A binder for this site on the resolvase/invertase-type recombinase catalytic domain-containing protein from Nocardia faced a mixed chemical problem. An exposed tryptophan and several aliphatic side chains lay among arginines and glutamates, so covering the hydrophobic surface also meant accommodating the charges around it.

The target sequence was: MTRPYMAPRPLGSSLPKAVGYLRLELSGSAWEREELALLELAGQHRYDLVKTLRIGPQVWEPVSRLLIVVRRMGAEAVVTPTLDHVGAPEEVQRVCHLIVGSPGLILPRLNSFGGGR

The starting design, a 64-residue minibinder, was: ESMSFEEFLREYAPFFAEIFERQFEKYAKENGDSANFLEDFEKYMEKKLRSLFRDLLNDDDLEQ

Predicted structure:
């Protein structure tokens, strides 16, 4: 399933939100190109990329910081260039979907009990 | 309308449990023979959590 959330087609552009995530020590000089690619990746999956975190090597607990931002913004997905940026994808998946640019992957949210449908 | 540090800890408590566990394992590996290990770890964690809180507040202060 490439899209774990199904929404009706709204009037206007009320797409679900995503947060971009880059580790600058991995991106190196490519960080601007990768940030633009995350914008395109989110759009391809029909997410509104509302913020991209660019995380330096000295940042304490970078994935936890990311996930707090995800919750504060009401985002439903994280977009990132490769799995190396997040490390353990399960940490992200417990909170939201994880969309990876290379290889092209969608790792769905693991919390099947969320919202108690 | 600023969130207090205590409110921050309550709001994001599930994340901090995982952070504490991960940081404790790392800290114990590097400092496990210290006589004051637990006290030093608690001070380390409080310092880091207050820094995280401050950083997140500053990010929210940027014009959108």

All structures and binding effects here are predictions, not measurements, and may be mistaken.

The binder initially used two helices. Its I19, Q23, Y44, M45, K48 and L49 surrounded target W60, while its Y12, F15, F16 and L56 covered I68 on a target helix. Binder R22 formed salt bridges with target E61 and E91, and binder D55 with target R65.

The first round combined Y12M, E18D and E30K in helix 1, and the variant ranked below the starting design for predicted binding. M12 still lay against target I68 and R71, D18 lost the glutamate's salt bridge to target R94, and position 30 had no lasting contact either way. The loss could not be assigned to one mutation.

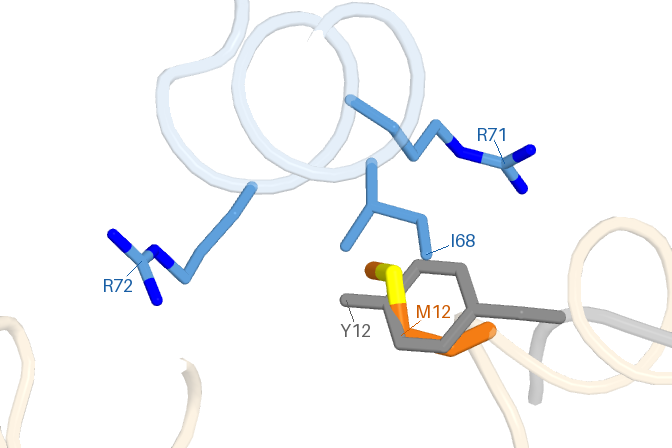
Y12M beside target I68, R71 and R72, with the old side chain gray, the new one orange and target residues blue. Throughout, dashed lines are the polar contacts of just the one model drawn; only those that persist from model to model count as bonds in the text.

Round 2 tried E18D, Y44F and L52F, with essentially no change in computed affinity. In helix 2, F52 extended the leucine's contact with target R65 to W60, S64 and I68. However, F44 lacked the hydroxyl that had hydrogen-bonded to target W60, and D18 only grazed target R94. Gains and losses may have cancelled, and the starting design remained the current lead.

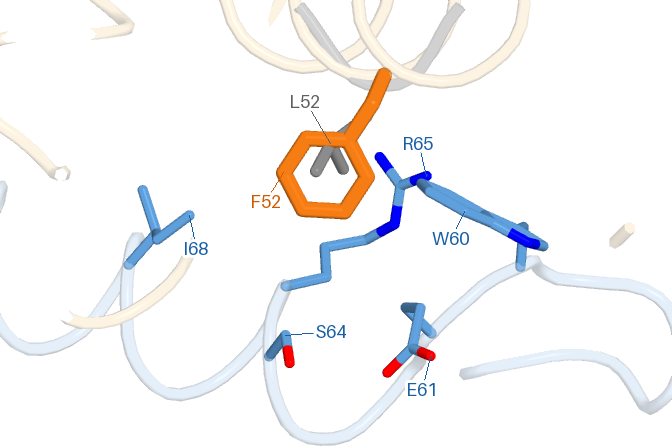
L52F among target W60, S64, R65 and I68.

Y12M alone, in round 3, gave a large predicted loss of affinity. Methionine touched target I68 and R71 just as tyrosine had, so the contacts did not explain it. A flat ring may cover the isoleucine and the arginine better than a flexible thioether can.

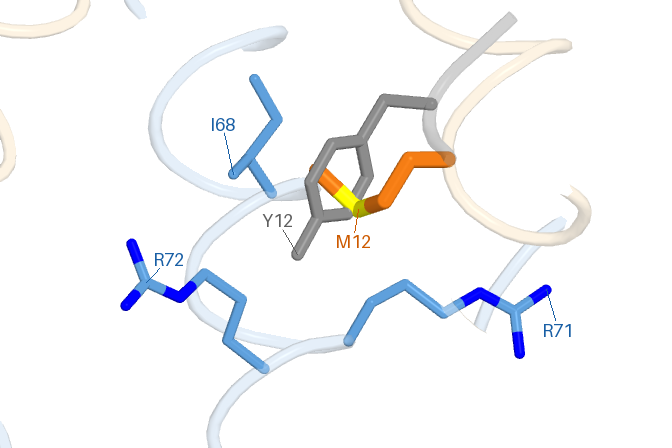
Y12M near target I68, R71 and R72.

In round 4, K48L was predicted to weaken binding severely. The helix 2 lysine had rested against target W60, and with leucine the complex could not be placed reliably. Lysine can lay its methylenes along an indole while keeping its charge solvated, an arrangement that branched leucine probably could not reproduce.

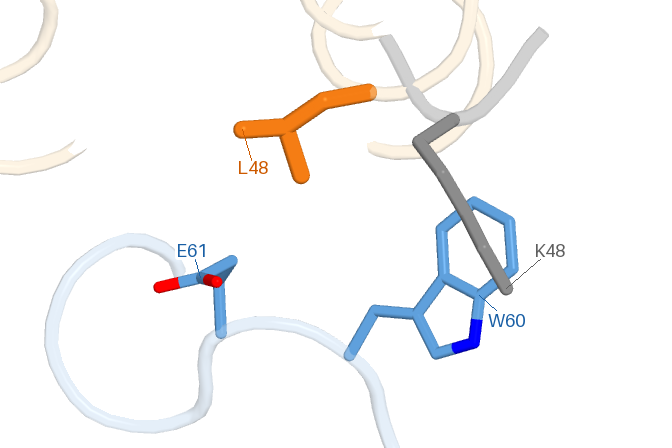
K48L with target W60 and E61.

Compared with the current lead, the round 5 variant E18I, R22A and L52M ranked lower for modelled binding. M52 reached target W60 as well as R65, but positions 18 and 22 in helix 1 let go of the target. Losing the binder arginine's salt bridges to E61 and E91 and its hydrogen bond to S64 was a plausible cost, though not an isolated one.

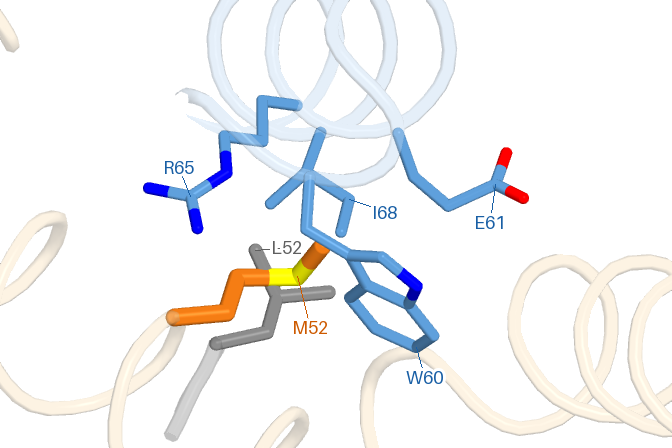
L52M beside target W60, R65 and I68.

Round 6 assessed I19R against the target and returned a large loss in computed affinity. The helix 1 isoleucine had fitted against target W60, E61 and S64. Arginine left W60 and bonded to E61, E91 and S64, the partners of binder R22, which lost its own bond to S64. The new salt bridges apparently could not repay the lost hydrophobic contact and the crowding of like charges.

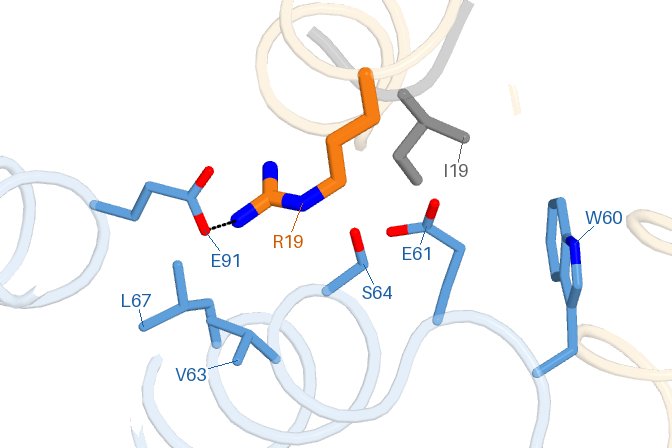
I19R among target W60, E61, S64 and E91.

L56N, in round 7, brought a predicted drop in affinity. This helix 2 position exchanged packing against target I68 for a hydrogen bond to target R72. An exposed hydrogen bond competes with water and was probably worth less than the nonpolar cover.

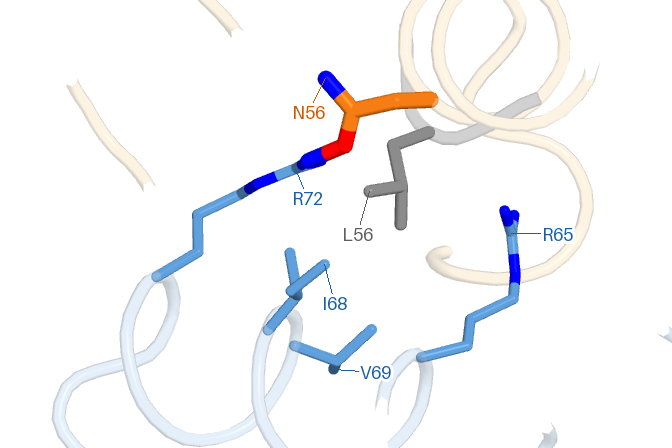
L56N near target I68, V69 and R72.

The expected effect of K48W in round 8 was to weaken binding greatly. The new tryptophan contacted target W60 and R65 and hydrogen-bonded to the W60 backbone, but the binder shifted. Its F20, F41 and Y44 gained packing against W60, while Y12 parted from target R71 and F15 from target L67. The bulky ring seemed to be accommodated at the expense of helix 1.

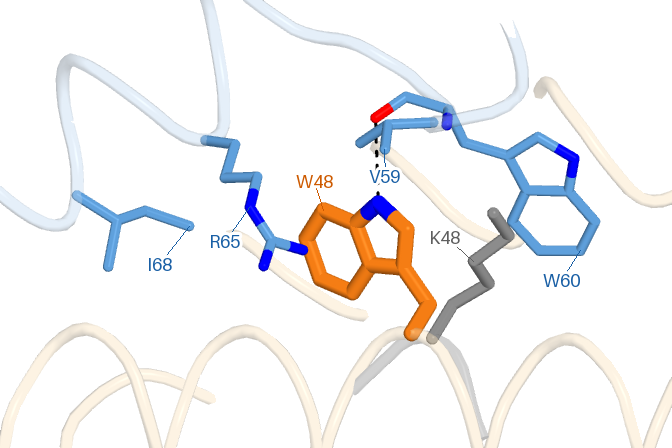
K48W with target V59, W60, R65 and I68, the old binder overlaid on the new pose.

Round 9 combined F15I, E18D and L62V, and this variant ranked above the starting design for predicted binding. In helix 1, I15 kept target L67 and I68 and traded R71 and V95 for S64, while binder E11 gained a salt bridge and a backbone hydrogen bond to R71. D18 withdrew from the like charge of target E91, keeping only a glancing contact with R94. V62, in the binder's C-terminal tail, settled against target V59 and R65, where leucine had found no stable partner. Any of these could have helped, and all three mutations entered the current lead.

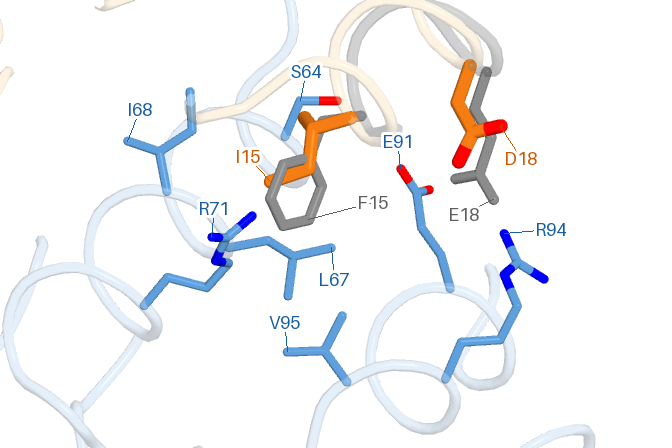
F15I and E18D with target S64, L67, I68, R71, E91 and R94.

Q23Y, L52V and V62M, evaluated in round 10, showed a loss in modelled affinity. Locally each looked reasonable: Y23 hydrogen-bonded to target W60 and E61, V52 touched W60 and R65, and M62 reached L53, I55 and the G56 backbone. Elsewhere, though, binder R22 lost its bonds to target S64 and E91, and binder Y44 its bond to W60. Those disturbances may have outweighed the additions.

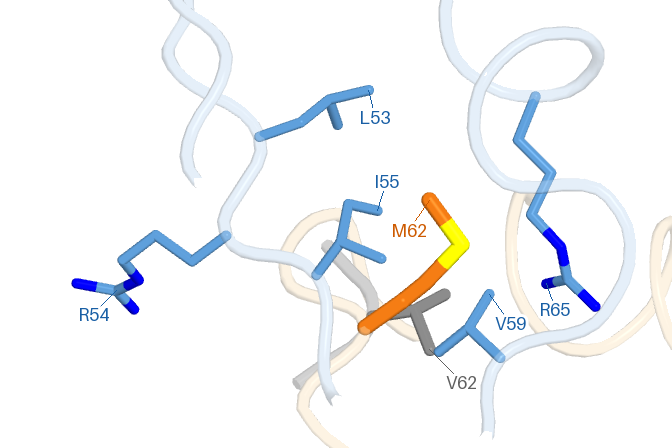
V62M beside target L53, I55, V59 and R65.

In round 11, R22N with V62Y led to a predicted affinity loss. The short, neutral N22 scarcely reached target E61 and could not replace the salt bridges, while Y62 gave up the valine's hold on target V59 and R65. Either could have been responsible.

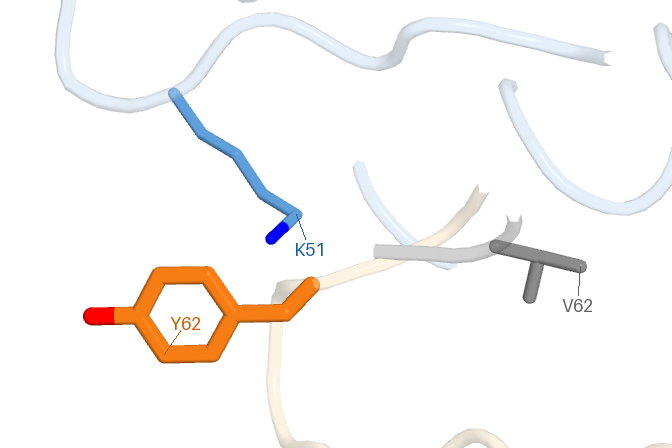
V62Y with target K51, the old binder overlaid on the new pose.

E63I, in round 12, was predicted to strengthen binding. The tail glutamate had touched target L24 and formed a salt bridge with R54. Isoleucine lay instead against target I55, V59 and R65, and its backbone hydrogen-bonded to those of R54 and G56. Binder D61 also paired with the R54 backbone, and binder V62 moved from V59 to R54. A hydrophobic, beta-branched residue probably helped the tail lie extended along the target strand. The mutation was carried forward.

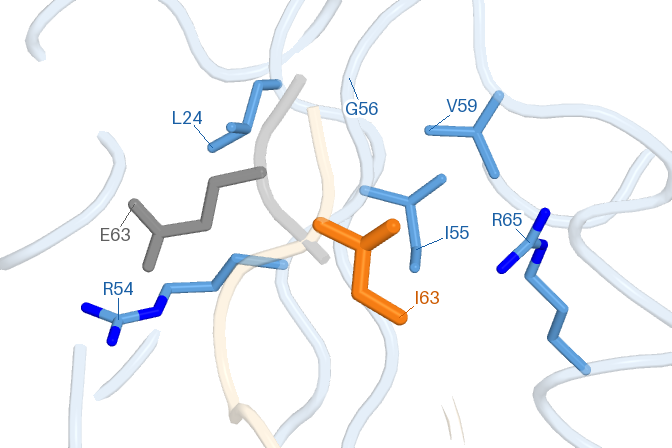
E63I among target R54, I55, G56, V59 and R65.

Set against that lead, the round 13 pair M45L and L52I ranked higher for computed binding. Both sat in helix 2, where L45 maintained contact with target W60 and I52 spanned W60 and R65. Further along, binder L56, D60 and Q64 gained contacts with target R72, K51 and L24, respectively. A snugger fit around the indole was a possible cause, and the pair joined the current lead with their contributions unresolved.

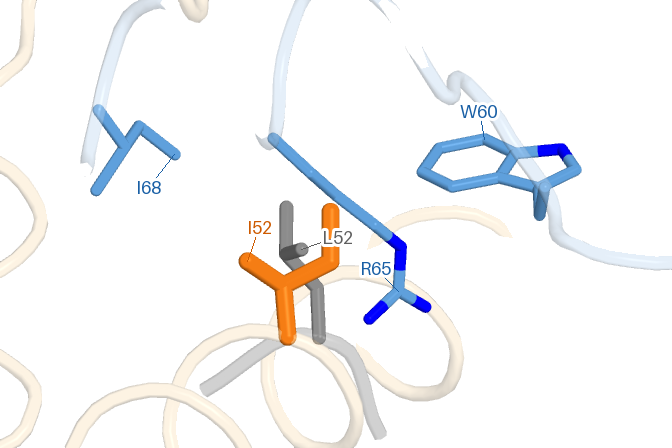
L52I beside target W60, R65 and I68.

Round 14 tested I19H, K48M and L56Q, and the outcome was a steep fall in predicted affinity. H19 hydrogen-bonded to target E61 but left W60 and S64, M48 lay against W60 and E61, and Q56 merely brushed I68 and R72. Binder R22 also lost its bonds to E61 and S64. As in rounds 6 and 7, polar residues seemed poor replacements for aliphatic ones, although M48 may have shared the blame.

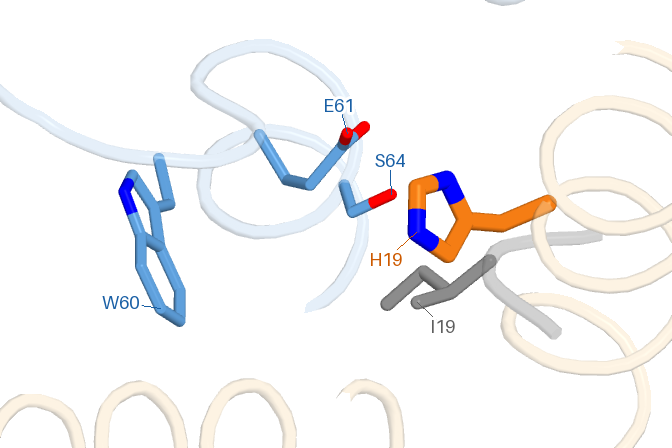
I19H with target W60, E61 and S64.

I19A, in round 15, produced a loss of computed affinity. Alanine retained only target E61, and binder R22 again lost its hydrogen bond to target S64. Since no polar group had been introduced, the result suggested that the isoleucine's bulk mattered in itself.

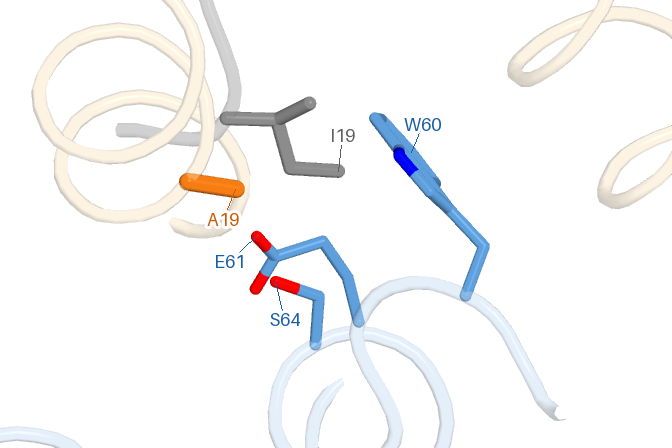
I19A with target W60, E61 and S64.

In round 16, S51K was expected to leave binding about as it was. The helix 2 serine had hardly met target R65, and lysine placed a like charge near it, perhaps tolerated because the amine could stay in water. The current lead was retained.

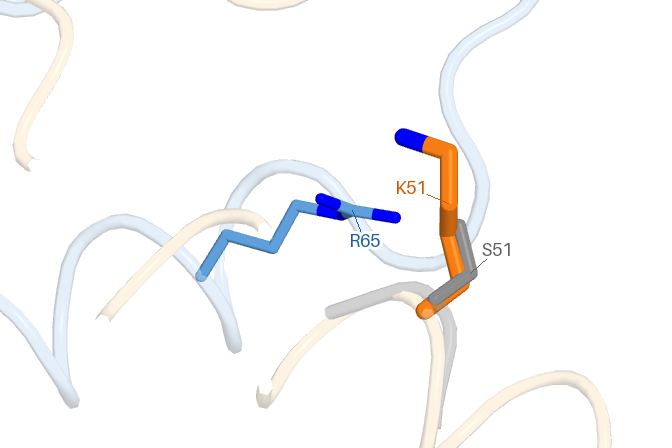
S51K near target R65.

The round 17 variant, Y12F with E39K, ranked roughly level with the current lead for predicted binding and was not adopted. F12 preserved the packing against target I68 and R71, while position 39 in helix 2 made no persistent contact with either charge.

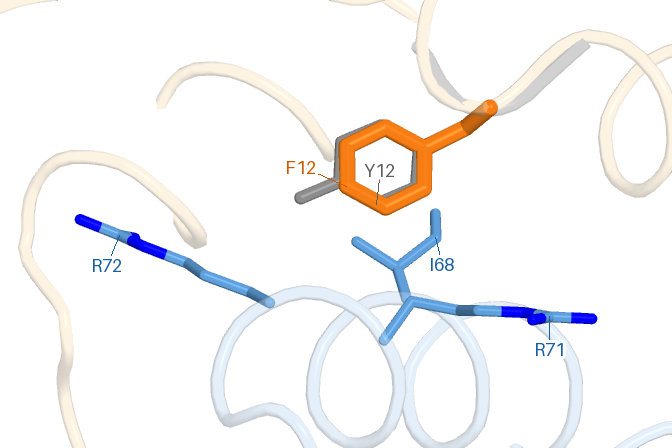
Y12F beside target I68, R71 and R72.

Y12F alone, in round 18, showed no appreciable change in modelled affinity. The ring again covered target I68 and R71, although binder L56 lost a backbone hydrogen bond to target R72 and binder Q64 slipped off target L24. Taken with Y12M, this implied that the ring mattered and the hydroxyl was dispensable. Tyrosine stayed in the current lead.

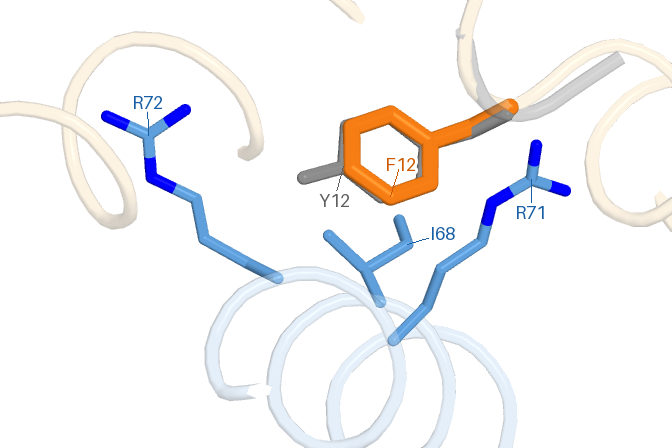
Y12F with target I68, R71 and R72.

Round 19 introduced V62D, for a predicted loss of affinity. The aspartate kept contact with target R54 and added a salt bridge to it, but binder L56 and D60 lost backbone hydrogen bonds to target R72 and K51, and binder Q64 left L24. Another carboxylate after D59, D60 and D61 may have unsettled the tail.

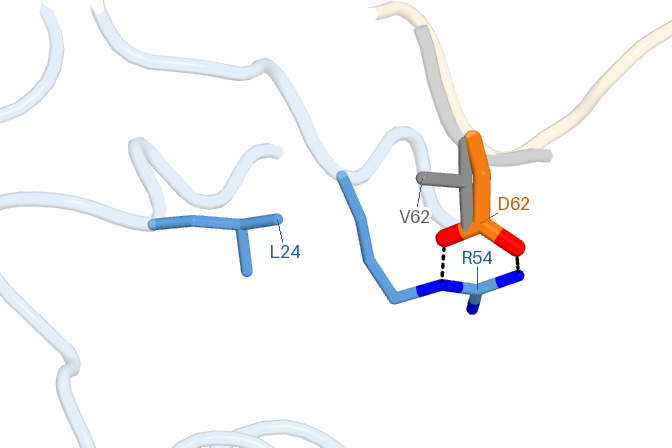
V62D near target L24 and R54.

The best design was the round 13 lead, which carried F15I, E18D, M45L, L52I, L62V and E63I. It ranked far above the start for predicted binding, with a confidently modelled interface.

Its sequence was: ESMSFEEFLREYAPIFADIFERQFEKYAKENGDSANFLEDFEKYLEKKLRSIFRDLLNDDDVIQ

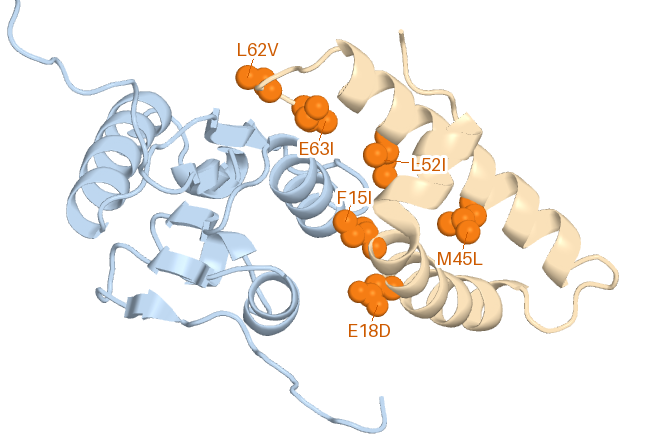
The final complex, with the target pale blue, the binder pale orange and the mutated side chains as orange spheres.

Overall, the predictions favored a binder that enclosed target W60 with aliphatic residues at 19, 45 and 52, supported by Q23, Y44 and a lysine at 48. Over target I68 they favored an aromatic ring at 12 and leucine at 56, alongside F8, I15 and F16. The best design kept binder R22 paired with target E61 and E91, and D55 with R65. Its tail offered acidic residues to target K51 and R72, then valine at 62 and isoleucine at 63, with backbone pairing along the target strand. The changes to avoid were polar or small residues at 19, amides at 56, methionine at 12, leucine or tryptophan at 48, aspartate at 62 and probably removal of R22. A new salt bridge or hydrogen bond did not improve predicted binding when it came from replacing a well-seated hydrophobic side chain.